The target is the antitoxin Xre/MbcA/ParS-like toxin-binding domain-containing protein from Flavobacteriaceae.

Target sequence: MEALTLTSYIDNRNDSPQNKLKIIHATRNGVTRSQLKKFSLRVALPLTKISEIVPASYSTLSKKTSYDKEVSERLFEIAEVYSKGFEVFGDEKKFTRWLNKKSKVLGGQTPFSLLDTSYGVKLVIDEIRRIDYGIFA

Starting minibinder sequence: RRRRRRDDDDDAVINEAAEGGLDDPEAIIEVIRIAIGYLQRPDPDEDDYYLAALLLRHARRALQ

In silico complex, binder last:
Amino acid sequence: MEALTLTSYIDNRNDSPQNKLKIIHATRNGVTRSQLKKFSLRVALPLTKISEIVPASYSTLSKKTSYDKEVSERLFEIAEVYSKGFEVFGDEKKFTRWLNKKSKVLGGQTPFSLLDTSYGVKLVIDEIRRIDYGIFA
Amino acid sequence: RRRRRRDDDDDAVINEAAEGGLDDPEAIIEVIRIAIGYLQRPDPDEDDYYLAALLLRHARRALQ
């Protein structure tokens, strides 16, 4: 059985129930530092920025070899945001710029700053969906 | 006496590459060295090749 990683979620999105179970198992097993380094480079998001939105310090992220369930779950939530954003924007640089620009719809905050809670992740995903819908409408 | 440069300095360079701000030629060279290091491990796996490729992509973009 091939283990699901953060980058495979980005590069090879699969929304099947089977894939969702793989995400649950990966979260329980714990994301490894190697997986995190690859994700960080893949989406151009440095560990310093990741530490702002996950429940772990920069020191913890840089020194531990694997992460607990709470951190791992947040990392997969963040990966989902990037996967959807890359798909909808069609341009990774455009999505990254949007993610880091203050938004009146989001109360003057950047979409990135809202990724520190599951509620914020949901708001950001909903905003991405709204943009997607507007493109086709 | 620890060789802190290898571990901590490598992580700092990787983090800088992820920010997309490789303006210093010495930083670009260091990213390339780190990428080569992954390929020179005794038994590199698919993850080592993937990480090396990502680092080299960042270095290439910095050189334009």
């Amino acid at each position: 059985m091939e283990a699901l990683t953060l980058t495979s979620y980005i590069d090879n999105r699969n929304d099947s129930p089977q894939n969702k179970l793989k995400i649950i198992h990966a979260t329980r097993n714990g994301v490894t530092r190697s997986q995190l380094k690859k994700f960080s480079l893949r989406v151009a998001l440095p560990l310093t920025k990741i530490s702002e939105i996950v429940p772990a310090s920069y020191s913890t992220l840089s020194k531990k070899t694997s992460y607990d369930k709470e951190v791992s779950e947040r990392l997969f939530e963040i990966a989902e945001v990037y996967s959807k954003g890359f798909e909808v924007f069609g341009d990774e640089k455009k999505f990254t710029r949007w993610l880091n620009k203050k938004s009146k719809v989001l109360g003057g905050q950047t979409p990135f700053s809202l990724l520190d809670t599951s509620y914020g992740v949901k708001l950001v995903i909903d905003e991405i969906r709204r943009i997607d819908y507007g493109i086709f409408a | 006496r620890r060789r802190r440069r290898r571990d901590d300095d490598d992580d700092a360079v990787i983090n800088e590459a992820a920010e997309g701000g490789l303006d210093d030629p010495e930083a670009i060279i260091e990213v390339i060295r780190i990428a080569i290091g992954y390929l020179q491990r005794p038994d590199p796996d698919e993850d080592d090749y993937y990480l090396a490729a990502l680092l080299l992509r960042h270095a290439r973009r910095a050189l334009q």

All structures and binding effects described here are computed predictions, not experimental measurements.

The first mutant, p.Tyr50Gln in helix 3 of the binder, is expected to be a stronger binder than the starting design. That design cannot be placed reliably on the target, whereas the mutant docks with Gln50 lying against target Lys38 and hydrogen bonding to it. A flexible amide may suit this lysine better than a bulky ring does. The mutant becomes the template, the best design so far, on which further mutations are made.

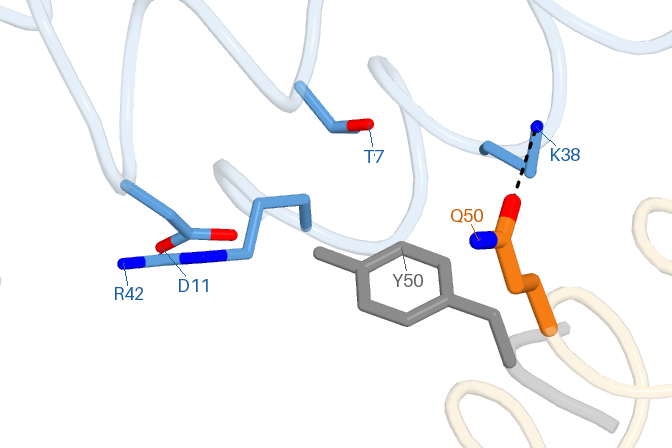
Binder mutation p.Tyr50Gln, with the old side chain in gray, the new one in orange, and target Thr7, Asp11, Lys38 and Arg42 in blue. These views use one predicted model apiece and draw its polar contacts as dashes; a bond that most other predictions lack is treated as absent in the text.

With p.Asp7Glu/p.Leu51Ile, a stronger binder is again expected. Position 7, in helix 1, makes no lasting target contact with either side chain. In helix 3, Leu51 rests against target Lys37 and Lys38, while Ile51 meets target Ser34 and Lys38. Branching nearer the backbone may fit this surface better, though the pair does not reveal which mutation helps. Both enter the template.

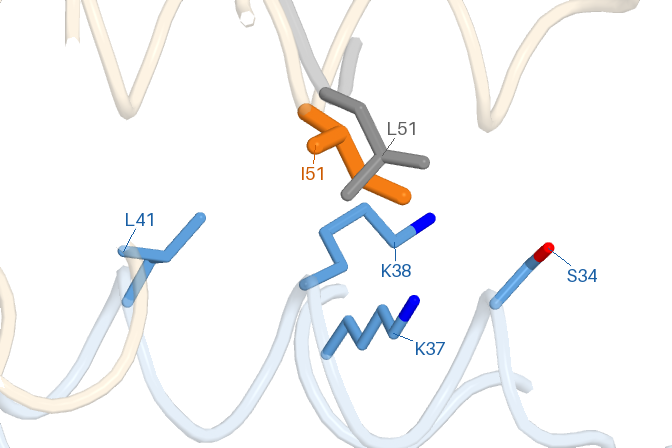
Binder mutation p.Leu51Ile beside target Ser34, Lys37, Lys38 and Leu41.

The helix 3 mutant p.Asp47Glu is expected to be a weaker binder. Binder Asp47 touches target Ser34, hydrogen bonds to target Gln35 and forms a salt bridge with target Lys38. Glu47 keeps the serine contact, but bonds to the glutamine's backbone and loses the salt bridge. Since the charge is unchanged, the extra methylene probably puts the carboxylate out of position. The template keeps Asp47.

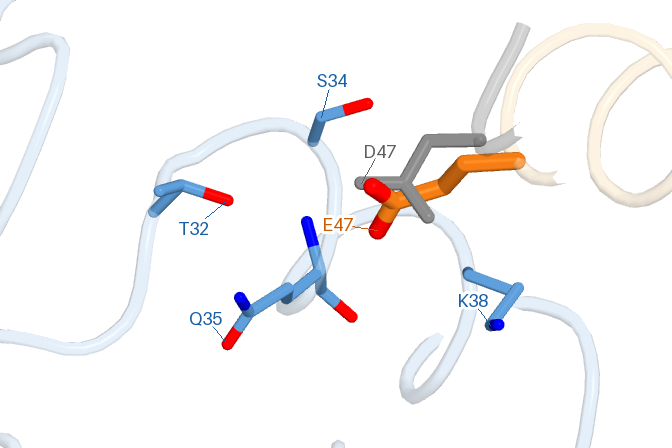
Binder mutation p.Asp47Glu with target Thr32, Ser34, Gln35 and Lys38.

Farther along helix 3, p.His58Leu is expected to give a much weaker binder. Binder His58 sits against target Leu41 and hydrogen bonds to its backbone. Leucine has no polar side-chain group and only grazes target Leu41 and Ala44. Elsewhere, binder Asn15 loses a hydrogen bond to target Tyr58, and gains such as a salt bridge from binder Arg57 to target Glu92 do not compensate. The histidine appears to anchor this end of the helix, and it stays.

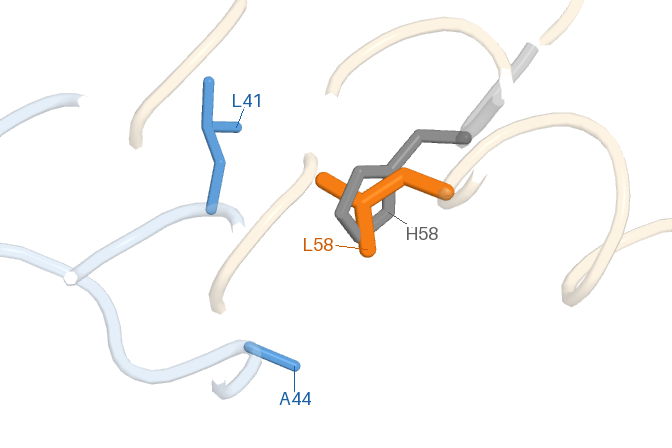
Binder mutation p.His58Leu next to target Leu41 and Ala44.

Restoring two starting residues, p.Glu7Asp/p.Gln50Tyr is expected to be a much weaker binder than the template. Binder Asp7 just brushes target Arg33. Tyr50 contacts target Thr7 and Lys38, but hydrogen bonds to target Asp11 instead of the lysine, and binder His58 loses its packing against target Leu41. Although two positions change, the result agrees with the earlier preference for glutamine over tyrosine at position 50. Neither reversal is kept.

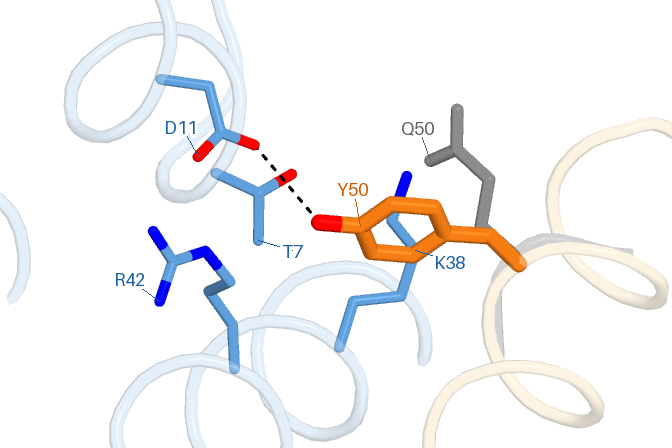
Binder mutation p.Gln50Tyr among target Thr7, Asp11, Lys38 and Arg42.

For p.Asn15Ala/p.Leu55Met, the expectation is a far weaker binder. In the template, Asn15 of helix 1 rests on target Pro46 and hydrogen bonds to target Tyr58 and the backbone of target Leu47, while Leu55 of helix 3 meets target Leu41. The mutant has no dependable docking position. Alanine cannot supply those hydrogen bonds, and the more flexible methionine may pack less firmly, so either could be responsible. The template is unchanged.

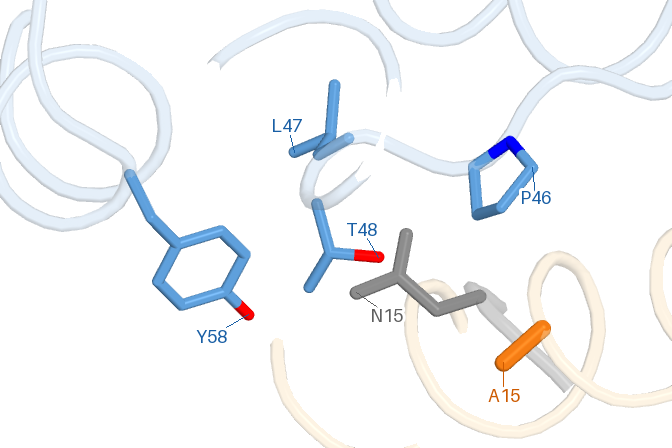
Binder mutation p.Asn15Ala with target Pro46, Leu47, Thr48 and Tyr58.

The mutant p.Ile51Gln/p.Arg57Asp, with both mutations in helix 3, is also expected to be a far weaker binder. Binder Arg57 lies near the like charge of target Arg42, so an acid looks attractive there, yet the mutant cannot be placed with confidence. Glutamine may spoil the packing of binder Ile51 against target Ser34 and Lys38, or aspartate, a poor helix former, may unsettle the helix. Both mutations are dropped.

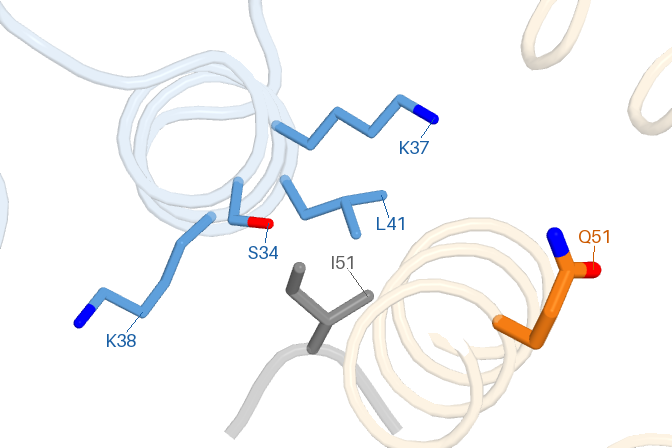
Binder mutation p.Ile51Gln, overlaid on the template's pose, with target Ser34, Lys37, Lys38 and Leu41.

Replacing an acid with its amide, p.Asp47Asn is expected to make a weaker binder. Binder Asn47 offers target Lys38 a hydrogen bond in place of the salt bridge, and the contacts with target Ser34 and Gln35 disappear. Glutamate preserves the charge and asparagine the size, but neither matches aspartate, which suggests that this site needs both properties. Asp47 remains.

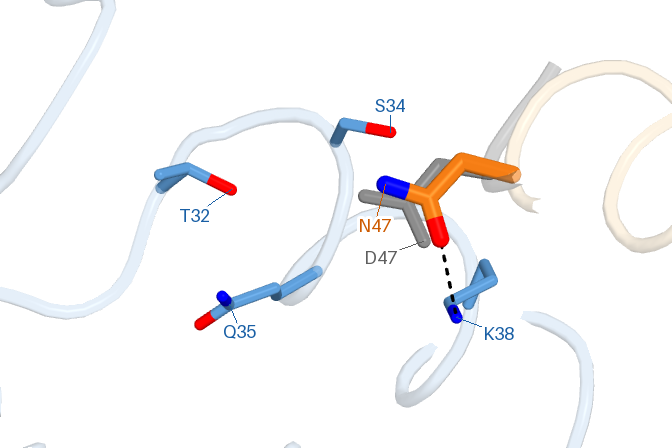
Binder mutation p.Asp47Asn near target Thr32, Ser34, Gln35 and Lys38.

In helix 1, p.Glu19Ala is expected to yield a stronger binder. Both side chains lie against target Pro46, and neighboring binder Ala18 loses its contact with target Ala44, so the contacts offer no clear explanation. Alanine favors helices and may sit more easily beside a nonpolar proline ring than a charged residue does. Ala19 joins the template.

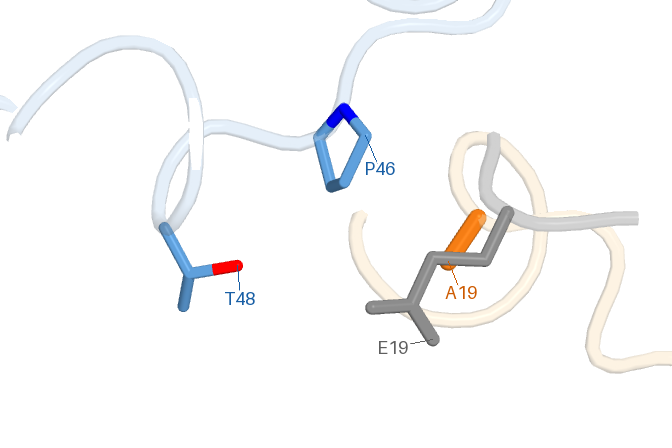
Binder mutation p.Glu19Ala beside target Pro46 and Thr48.

The pair p.Tyr38Trp/p.Gln50Ala is expected to produce a weaker binder. Binder Tyr38, in helix 2, hydrogen bonds to target Lys37, which Trp38 hardly reaches. Binder Ala50 still touches target Lys38 but lacks glutamine's hydrogen bond, and added packing between binder Asp47 and that lysine does not make up the difference. Each lysine loses a polar partner, a plausible cost that cannot be divided between the mutations. The template retains Tyr38 and Gln50.

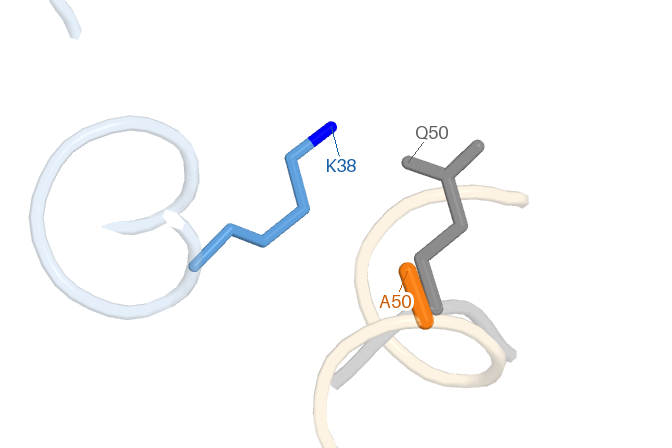
Binder mutation p.Gln50Ala with target Lys38.

From p.Asn15Leu/p.Leu54Val, a much weaker binder is expected. In the template, Asn15 contacts target Pro46 and hydrogen bonds to the backbone of target Leu47, while Leu54 nestles among target Lys38, Leu41 and Arg42. No reliable complex emerges for the mutant. Leucine is similar in size to asparagine but cannot form its bond, and valine may be too short to replace Leu54. Neither is adopted; Asn15 looks important, though it has not been changed alone.

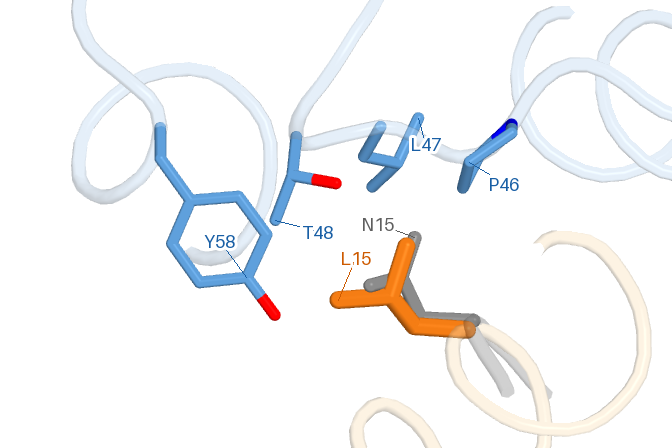
Binder mutation p.Asn15Leu, overlaid on the template's pose, with target Pro46, Leu47, Thr48 and Tyr58.

On its own, p.Ala19Ile is expected to make a far weaker binder. Binder Ala19 fits against target Pro46, but with isoleucine the binder has no well-defined placement. Size alone is an unlikely cause, since glutamate also allows docking. Glutamate can bend away, however, whereas isoleucine branches close to the backbone and may crowd the proline. Alanine stays in the template.

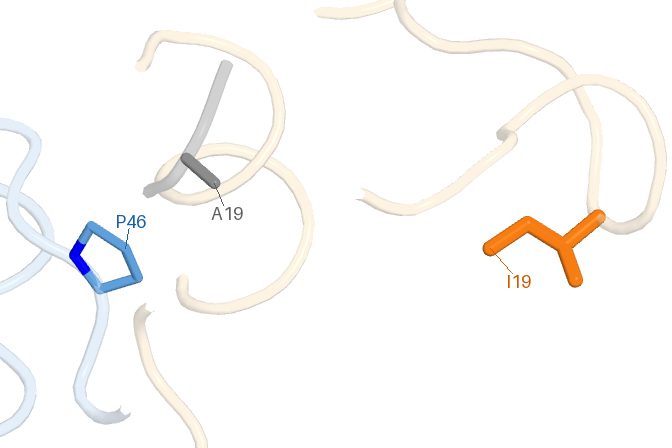
Binder mutation p.Ala19Ile, overlaid on the template's pose, next to target Pro46.

The mutant p.Asp11Glu/p.Asp23Asn is expected to be a stronger binder. Binder position 11, in helix 1, forms a salt bridge with target Lys37 before and after, and loop position 23 has no persistent target contact in either form. The contacts therefore leave the gain unexplained. Glutamate might reach the lysine more comfortably or stabilize the helix, but removing the loop's charge could also contribute. Both mutations are carried forward.

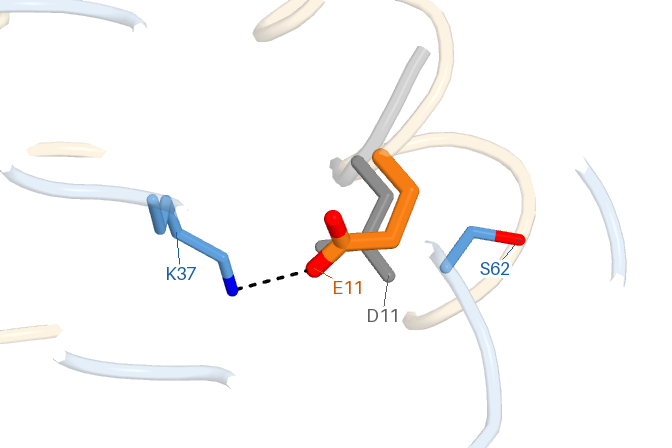
Binder mutation p.Asp11Glu with target Lys37 and Ser62.

At the binder's amino terminus, p.Arg1Met is expected to give a binder of about equal strength. Neither side chain engages the target steadily, which probably explains why exchanging a charge for a nonpolar group matters so little. The template keeps Arg1.

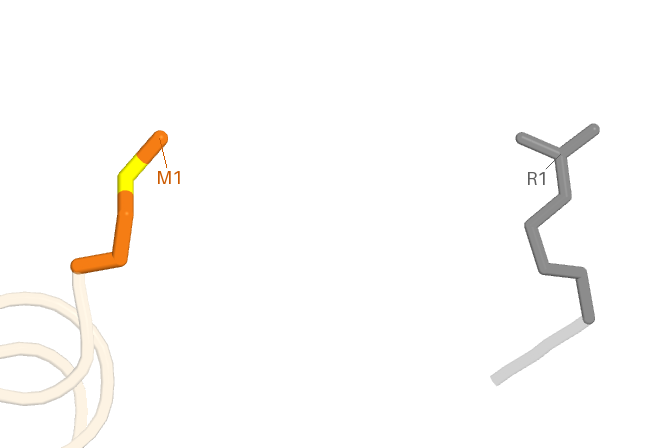
Binder mutation p.Arg1Met, with the template overlaid on the mutant's pose and no target residue near enough to draw.

The helix 1 mutant p.Asp10Ile is expected to be a much weaker binder. Binder Asp10 has no regular target partner, whereas Ile10 presses against target Lys37 and Leu41, and the binder shifts. Binder Ile14 moves from target Lys37 to target Ser40, Ala44 and Leu45. Binder Glu11 loses its salt bridge to target Lys37, and binder Asn15 its packing against target Pro46. The new hydrophobic contact seems to draw the helix out of a better arrangement, and the mutation is discarded.

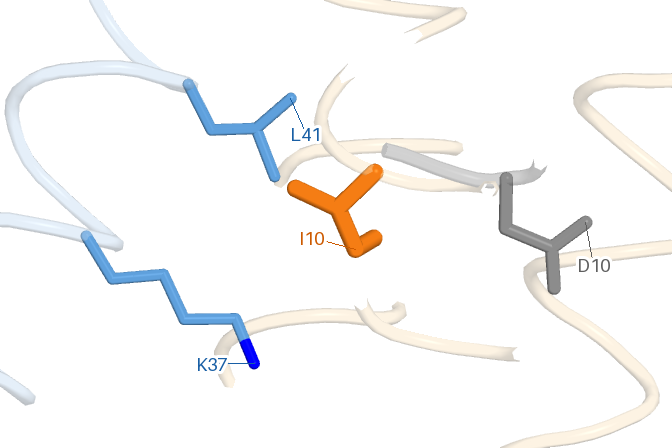
Binder mutation p.Asp10Ile near target Lys37 and Leu41, with the template overlaid on the mutant's pose.

With p.Ile29Arg/p.Tyr49Arg, the design is expected to be neither a stronger nor a weaker binder. These binder positions, in helices 2 and 3, make no sustained target contact before or after, so even added positive charge appears to be tolerated. The template stays as it is.

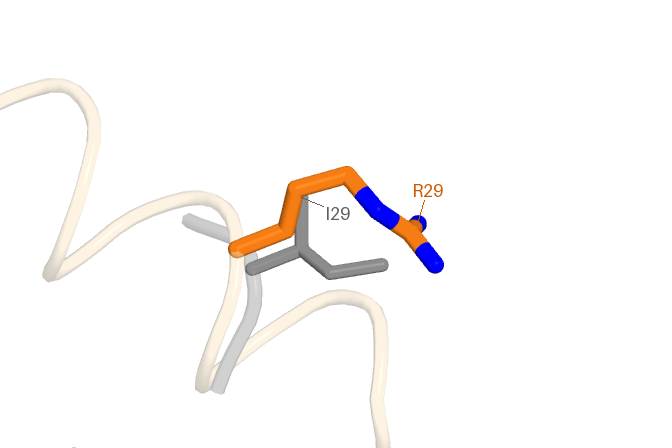
Binder mutation p.Ile29Arg, with no target residue near enough to draw.

The best design overall is thus p.Asp7Glu/p.Asp11Glu/p.Glu19Ala/p.Asp23Asn/p.Tyr50Gln/p.Leu51Ile. It is expected to be a far stronger binder than the starting design, and its interface is predicted with confidence.

Final sequence: RRRRRREDDDEAVINEAAAGGLNDPEAIIEVIRIAIGYLQRPDPDEDDYQIAALLLRHARRALQ

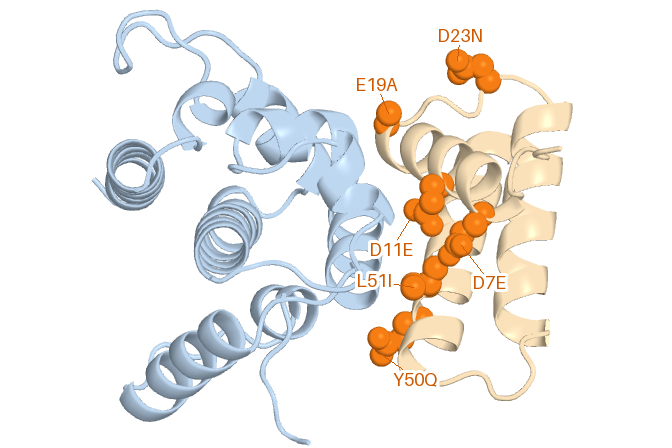
The whole final complex, with the target in pale blue, the binder in pale orange, and side chains that differ from the start as orange spheres.

For this target, the predictions favor well-placed polar partners for its lysines. Target Lys38 is best served by a short acid at binder position 47 and glutamine at position 50. Target Lys37 pairs with binder Glu11 and Tyr38, and target Lys63 with binder Asp8, although that last position is untested.

The favored design also surrounds target Leu41 and the nearby lysine stems with aliphatic side chains, supplied by binder Ile14, Ile51, Leu54 and Leu55. Flanking this patch are polar residues that bond to the target's backbone: binder His58 reaches target Leu41, and binder Asn15 reaches target Leu47 and Thr48. Small side chains, binder Ala18 and Ala19, lie against target Pro46.

In the binder, the predictions argue against lengthening or neutralizing Asp47, putting tyrosine at position 50, trading hydrogen-bonding residues for nonpolar ones, and placing isoleucine at position 10 or 19. A new contact appears to be of little value if it costs the polar interactions that hold helices 1 and 3 on the target.